# Mutations in a minibinder against a glycosyltransferase domain

A lone tryptophan stands among the aliphatic side chains of a helical surface, bordered by lysines and an arginine. This site belongs to the glycosyltransferase subfamily 4-like N-terminal domain-containing protein of Pyrococcus furiosus, the target of a 64-residue minibinder. All structures and binding changes described here are computational predictions, not experimental observations.

Target sequence: MRRYIIMHSHCDDVCIGILTNYGLNSDGGGVKVYTKNLVDALKELGVDYAILMREGDPTEKEIKLPENKILYVAKAIKQLDGLQPELILSQGGWFTAIPAMIYKNRNPDVRIIYLYHTHYDSPNTTQEKIKRTVEKLLMTFVLSQFDKVLFVSNALKKNVEEEKALRSLSNWGILYGAPSVKHPSSEEILSG

Starting binder sequence: MDFDKIFGEELGLSDEELFIFALMAAFDGGENMEEFLDYLEKRSKSKRYRIKYKIVKFFYKIKK

Co-folded model of the target and the binder:
Amino acid sequence: MRRYIIMHSHCDDVCIGILTNYGLNSDGGGVKVYTKNLVDALKELGVDYAILMREGDPTEKEIKLPENKILYVAKAIKQLDGLQPELILSQGGWFTAIPAMIYKNRNPDVRIIYLYHTHYDSPNTTQEKIKRTVEKLLMTFVLSQFDKVLFVSNALKKNVEEEKALRSLSNWGILYGAPSVKHPSSEEILSG
Amino acid sequence: MDFDKIFGEELGLSDEELFIFALMAAFDGGENMEEFLDYLEKRSKSKRYRIKYKIVKFFYKIKK
């Protein structure tokens, strides 16, 4: 059963805030392509959105934030306060997750979701393995504050579940397939 | 970089929010990190958090 995100809410201008690295007009990779497909689906469903992006040339409904990640976080908090979204989708790194977490602390009714994409590098040394493990522990703590952490494939979820730190999260879900139309799980997230 | 202007009372971040942010930023590294950690230590009104920032700064410096 498919349900649309928009219900009888006060979401007049922006229902969904998307915090990401690569804008739609950028040299980004798979995460950008996924974002483009998501936006196409939101447009088809008539859902208002805004994108807070770090890299690329902003198009309509995109707001370019500083490339410096410290400044990105600060400006994203201000932008979210102005946008007042009902749902925040974060992807592309810790700097997109932190502003959503902070915004939820102040706006408890907002739903915040982290879209977990595949990692591109493998650690080559023991030092790199330890560093990656610590990064995952820190990120796990941040993601525990999210209403949902969604994986773009079952294979990605399985690989991440083998990491002890992320297995402790109870808020996991799967977003199957290439998203030209959102999976039903988005309504589960909104209904909370 | 003028962190006081950026992170002043206007943003209203709690000590806990700032510390989590600082941890993630310090582990990532990058431009202005030592300056940022210095700012957070000086800004903090909590002795507990000032100590926490000193610890983060120490590990950040020896990790390079």

The tryptophan, the target's Trp94, initially meets Phe21, Met24, Ala25 and Asp28 of the binder's second helix. Each candidate is built on and compared with the template, the best design so far. Mutations always refer to the binder.

## Phe21Tyr + Glu31Gln

Phe21 rests against the target's Ile70, Val73, Trp94 and Ile98, while Glu31 grazes Asn68 and Ile70. The predicted effect of the pair is weaker binding. Tyr21 hydrogen-bonds to the Ile70 backbone but loses Trp94, and Gln31 remains peripheral. A hydroxyl probably fits this nonpolar pocket poorly, although neither mutation is tested alone.

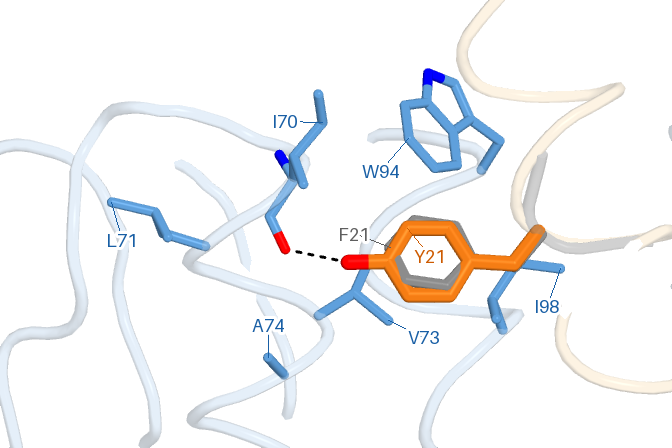
Phe21Tyr among the target's Ile70, Val73, Trp94 and Ile98, with the old side chain gray, the new one orange and target residues blue. These views use one predicted model apiece and draw its polar contacts as dashes; the text goes by what most predictions agree on, which may be fewer bonds.

## Glu31Leu + Phe36Leu

Glu31 lies at the edge of the site, and Phe36, in the third helix, leans on the target's Ile70. With both replaced, the predicted grip stays about the same. Leu31 reaches Ile70 as Leu36 withdraws, so one hydrophobic contact may compensate for the other.

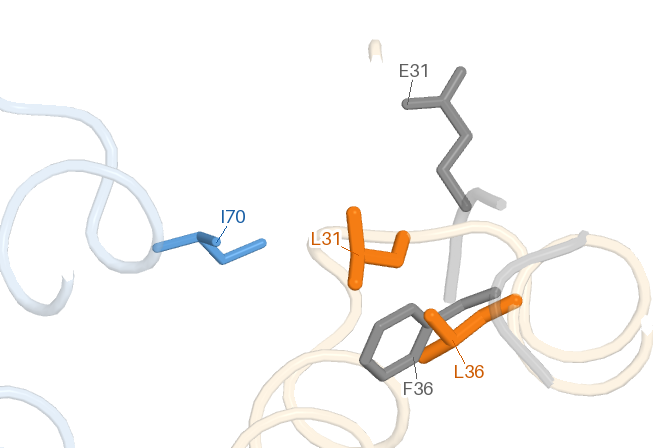
Glu31Leu + Phe36Leu beside the target's Ile70, with the old binder overlaid on the new pose.

## Ile6Val + Ala25Met

Ile6, in the first helix, contacts the target's Leu71, and Ala25 contacts Trp94. The computed verdict is greatly reduced binding. Val6 keeps Leu71, while Met25 touches both Trp94 and Ile70, and the binder's Met33 loses Ile70. Crowding by the larger methionine is plausible but unproven.

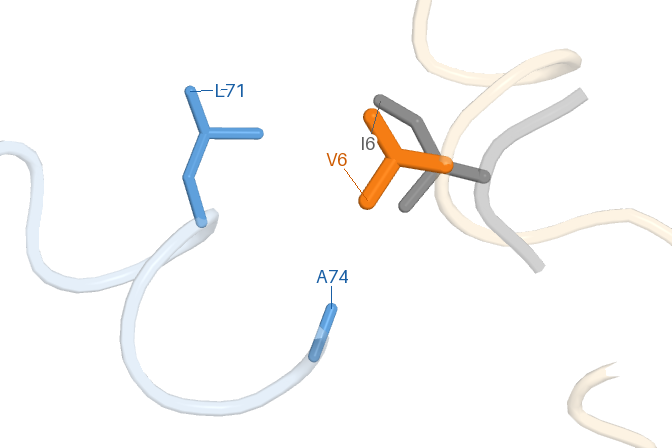
Ile6Val near the target's Leu71 and Ala74.

## Glu10Leu

Glu10, in a loop, forms a salt bridge with the target's Lys78. Against the template, the leucine variant is predicted to be worse. Leu10 finds no lasting partner, and the binder's Leu11 loses Ala74 and Lys78. A polar side chain here may help seat the loop.

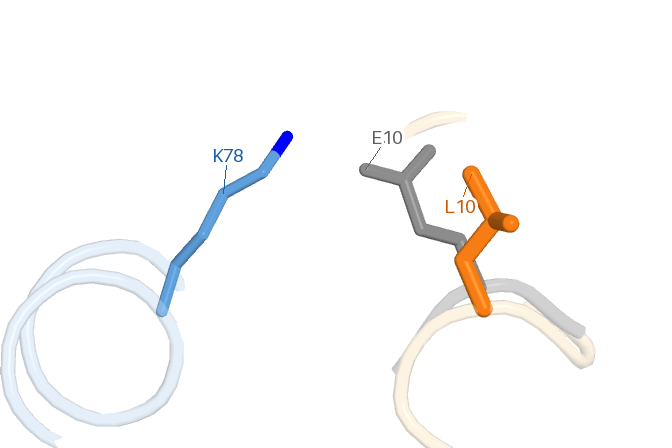
Glu10Leu beside the target's Lys78.

## Phe7Lys + Glu31Asp

Phe7 covers the target's Ile70 and Ala74, whereas Glu31 only skirts the site. The expected effect is much weaker binding. Lys7 merely brushes the like-charged Lys78, and Asp31 has no persistent contact. Uncovering the hydrophobic patch is the likelier cost.

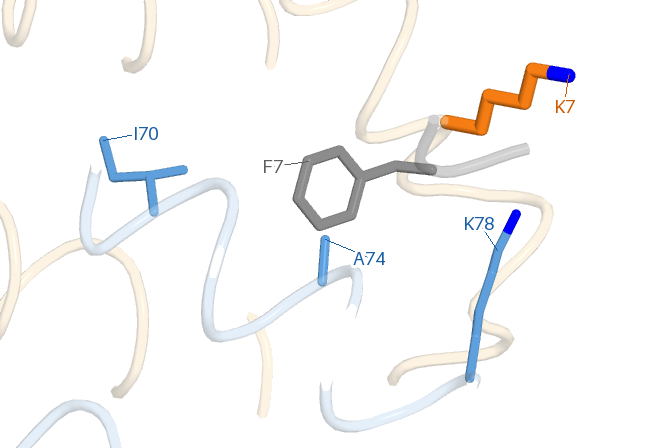
Phe7Lys with the target's Ile70, Ala74 and Lys78.

## Gly12Glu + Glu17Trp

The Gly12 backbone hydrogen-bonds to the target's Arg106, and Glu17 touches Ile102 and hydrogen-bonds to Asn105. Altering both loosens the modelled grip sharply. Glu12 loses Arg106, Trp17 lies against Phe141, and the pose shifts, pulling the binder's Leu11 off Ala74, Ile77 and Lys78. The new aromatic contact apparently cannot replace the polar anchors.

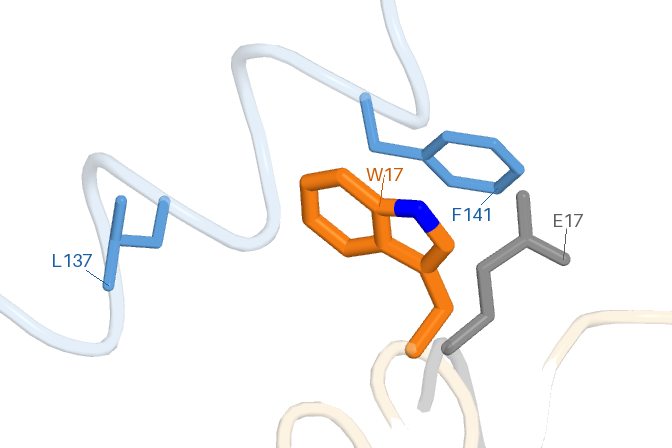
Glu17Trp near the target's Leu137 and Phe141, with the old binder overlaid on the new pose.

## Gly12Asn + Gly29Glu

Gly12 holds the target's Arg106 through its backbone, while Gly29, just past the second helix, has no regular partner. The predicted verdict is improved binding, and this candidate becomes the template. Asn12 preserves the backbone bond, Glu29 forms a salt bridge with the target's Lys131, and the binder's Asp28 gains a hydrogen bond to Trp94. The new charge pair is a reasonable explanation, though it is not isolated.

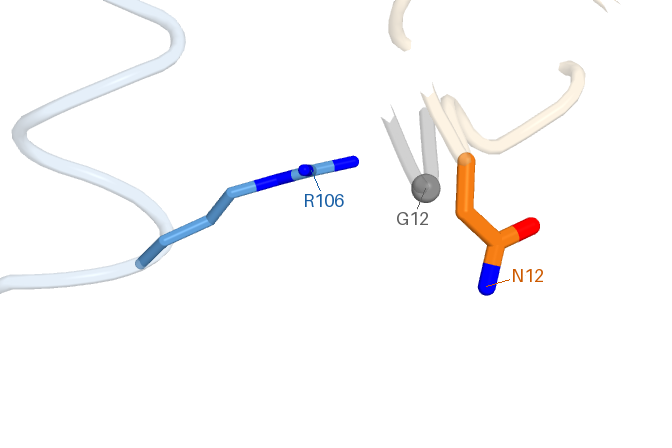
Gly12Asn beside the target's Arg106.

## Met24Gln

Met24 nestles among the target's Trp94, Ile98, Leu138, Met139 and Val142. Glutamine compares unfavorably with the template in predicted binding. It retains only Trp94 and Ile98, which suggests that an amide of similar length cannot substitute for methionine in this greasy hollow.

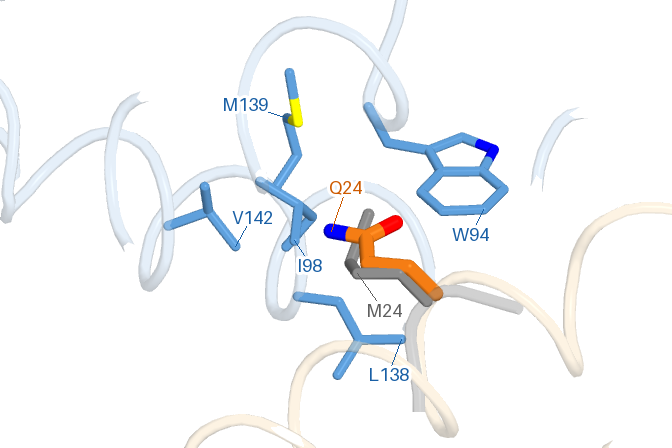
Met24Gln among the target's Trp94, Ile98, Leu138, Met139 and Val142.

## Asp28Thr

Asp28 makes a salt bridge with the target's Lys69 and a hydrogen bond with Trp94. The computed effect of threonine is weaker binding. Thr28 keeps the hydrogen bond and touches Glu135, but the binder's Glu29 abandons Lys131 for Lys69. Each lysine seems to need its own acidic partner.

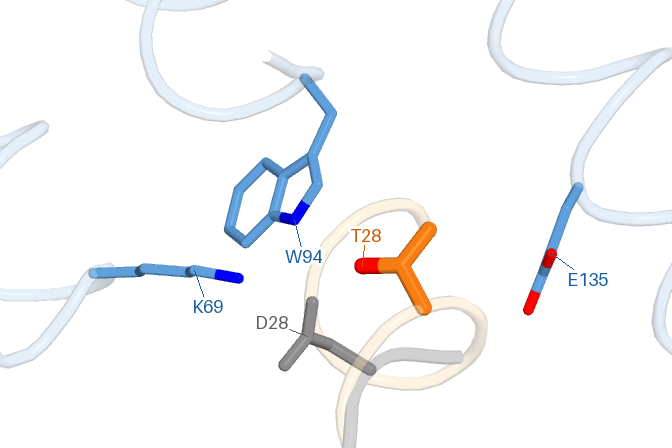
Asp28Thr with the target's Lys69, Trp94 and Glu135.

## Leu11Ala + Asn12Arg

Leu11 lies across the target's Ala74, Ile77 and Lys78, and the Asn12 backbone bonds to Arg106. Changing the pair loosens the predicted grip. Arg12 preserves that bond, but Ala11 only grazes Arg106. Lost hydrophobic bulk probably matters, and a positive charge near Arg106 may add to the cost.

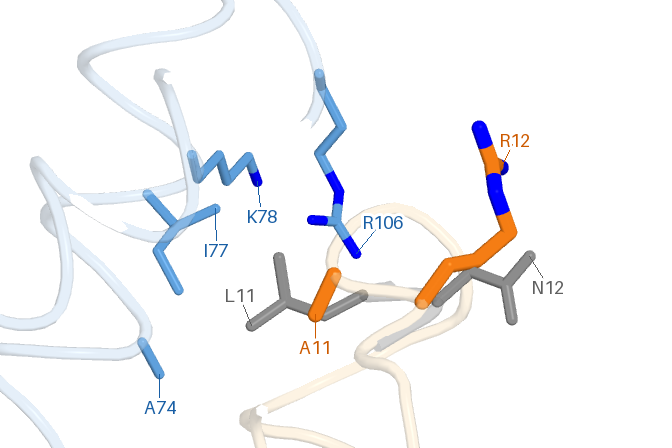
Leu11Ala + Asn12Arg with the target's Ala74, Ile77, Lys78 and Arg106.

## Ile20Val + Phe36Asn

Ile20 contacts the target's Met101 and Phe141, and Phe36 contacts Ile70. The computed verdict is greatly reduced binding. No reliable pose emerges, so new contacts cannot be assigned. Both mutations remove nonpolar surface, and either could be responsible.

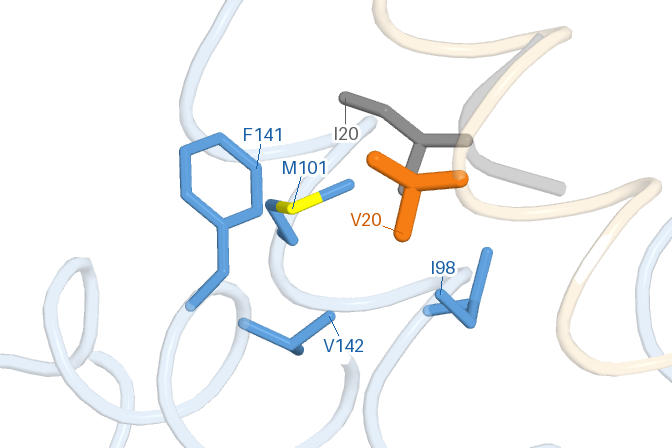
Ile20Val near the target's Ile98, Met101, Phe141 and Val142.

## Met1His + Leu13Glu

Met1 touches the target's Leu71, while the loop residue Leu13 spans Ile77 and Ile102. In the prediction, this candidate falls far below the template. His1 keeps Leu71, but Glu13 disengages, and the binder's Phe7 and Leu11 also lose contacts. A carboxylate is presumably ill suited to the space between two isoleucines.

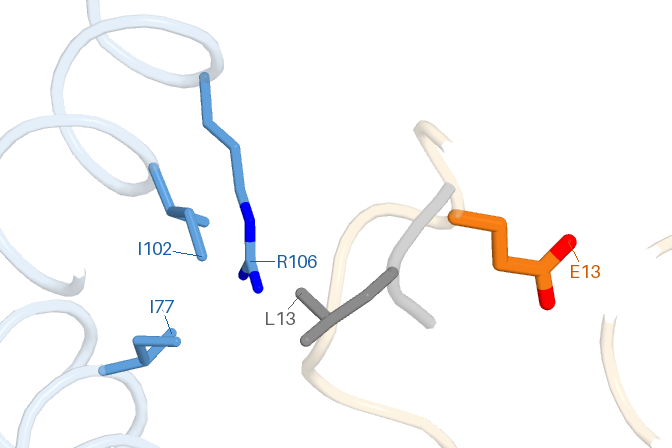
Leu13Glu with the target's Ile77, Ile102 and Arg106.

## Leu13Gln + Lys63His

Leu13 again starts against the target's Ile77 and Ile102, and Lys63, in the fourth helix, lies near the like-charged Lys131. The expected effect is much weaker binding. Gln13 contacts Ile102 and Asn105 but not Ile77, His63 skims Gln127, and the binder's Leu11 loses its hold. Alongside the previous candidate, this suggests that position 13 needs a hydrophobic residue.

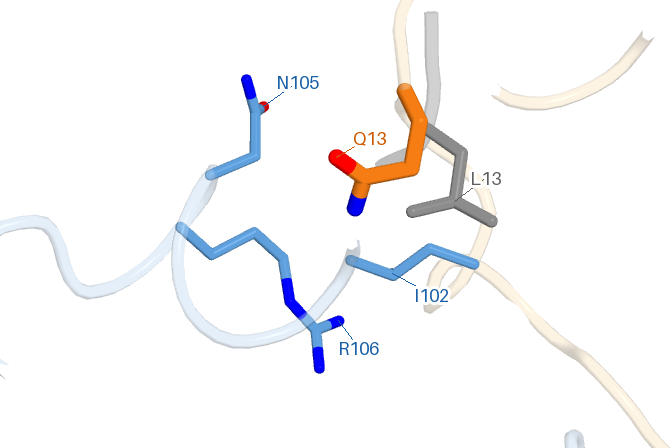
Leu13Gln near the target's Ile102, Asn105 and Arg106, with the old binder overlaid on the new pose.

## Asn32Asp

Asn32, in a loop, hydrogen-bonds to the target's Asn68. Substituting aspartate leaves the modelled grip much as it was, and the template is retained. Asp32 loses the bond, but the binder's Glu31 gains one to the Lys69 backbone, perhaps in compensation.

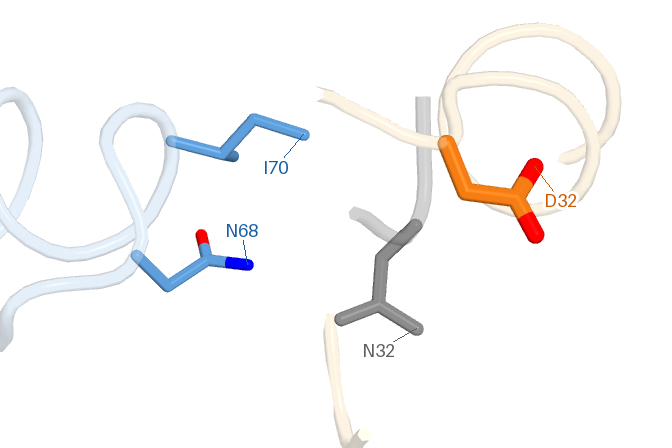
Asn32Asp near the target's Asn68 and Ile70.

## Met33Ile

Met33, in the third helix, rests on the target's Ile70. The predicted verdict is improved binding, and the mutation enters the template. Ile33 makes only glancing contact with Ile70, while the binder's Ala25 regains Trp94. The contacts do not clearly explain the gain, though a more compact side chain may let its neighbors settle.

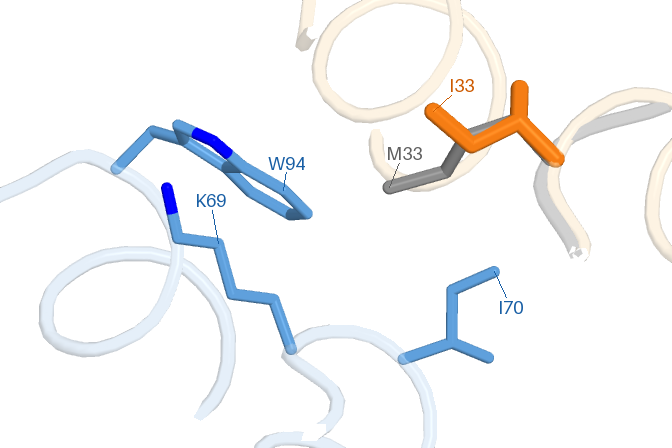
Met33Ile near the target's Lys69, Ile70 and Trp94.

## Phe3Tyr + Glu10Gln

Phe3 brushes the target's Ile70, and in this template Glu10 has no lasting partner. The candidate is predicted to be roughly equivalent and is not carried forward. Tyr3 stays marginal, while Gln10 hydrogen-bonds to the target's Lys78. Given the earlier leucine result, polarity may matter more than charge at position 10.

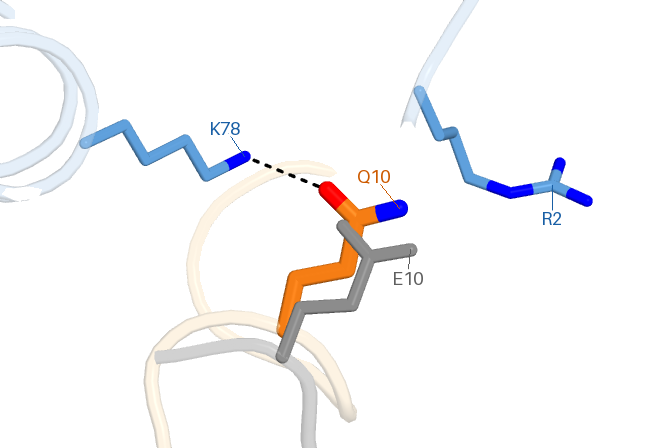
Glu10Gln with the target's Arg2 and Lys78.

## Gly30Ala + Lys61Arg

Neither Gly30, in a loop, nor Lys61, in the fourth helix, consistently touches the target. The predicted effect of the pair is stronger binding, and both join the template. Ala30 meets the target's Ile70 and Arg61 remains unengaged, while the binder's Ile20 and Met24 shed some contacts. The added methyl may supply packing and stiffen the loop, but its share is not isolated.

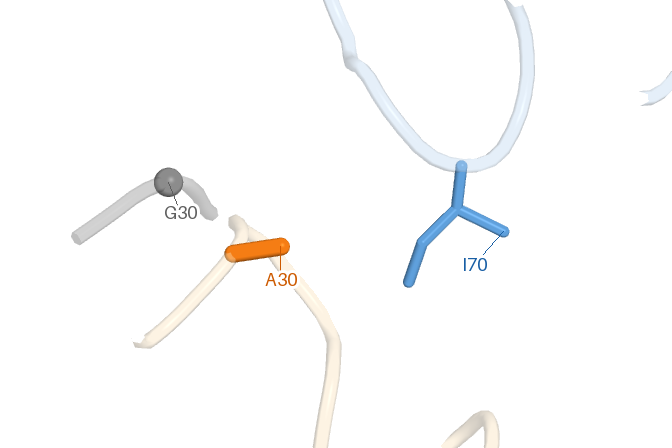
Gly30Ala beside the target's Ile70.

## Glu17Ser + Phe36Asn

Glu17 now touches the target's Ile102, hydrogen-bonds to Asn105 and pairs with Arg106, while Phe36 rests on Ile70. Replacing both greatly loosens the predicted grip. No dependable pose results. Serine is probably too short for glutamate's role, but Phe36Asn also occurs in the other candidate without a reliable pose and could be the common cause.

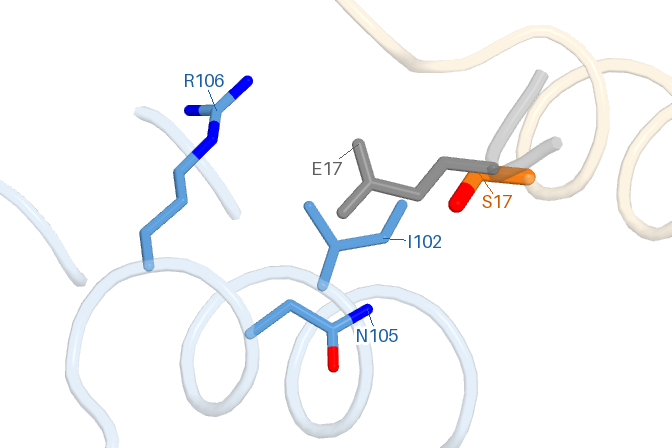
Glu17Ser near the target's Ile102, Asn105 and Arg106.

## The resulting design

The best design carries Gly12Asn + Gly29Glu + Gly30Ala + Met33Ile + Lys61Arg. It is predicted to bind far better than the starting binder, with a confidently modelled interface.

Final binder sequence: MDFDKIFGEELNLSDEELFIFALMAAFDEAENIEEFLDYLEKRSKSKRYRIKYKIVKFFYRIKK

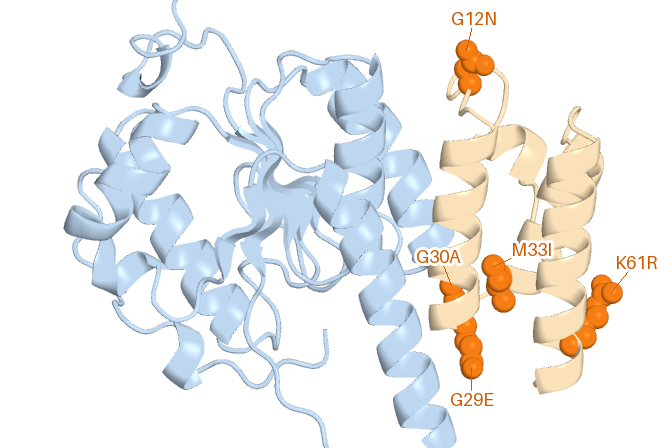
The final complex, with the target pale blue, the binder pale orange and side chains that differ from the start as orange spheres.

## What the target asks of a binder

The predictions favor a hydrophobic center, with the binder's Phe21 and Met24 against the target's Trp94 and its aliphatic neighbors. Binder residues Phe7, Leu11 and Leu13 extend this cover from the target's Ile70 to Ile102, while Ile20, Leu23 and Phe27 cover the helix bearing Leu138 and Phe141. Near the target's Ile70, the preferred binder residues are alanine at 25 and 30, isoleucine at 33 and a nonpolar side chain at 36.

At the rim, the predictions favor acids facing the target's bases: Glu17 toward Arg106, Asp28 toward Lys69 and Glu29 toward Lys131. Binder position 10 is best kept polar, and position 12 should preserve its backbone bond to the target's Arg106. Binder positions 3 and 32 appear to tolerate conservative change.

The changes to avoid are polar groups at binder positions 7, 13, 21, 24 and 36, a shortened Leu11, added bulk at 25 and removal of the acids at 17 and 28. Only the preferences at 10, 24, 28 and 33 rest on single mutations with a changed outcome; the others are more tentative.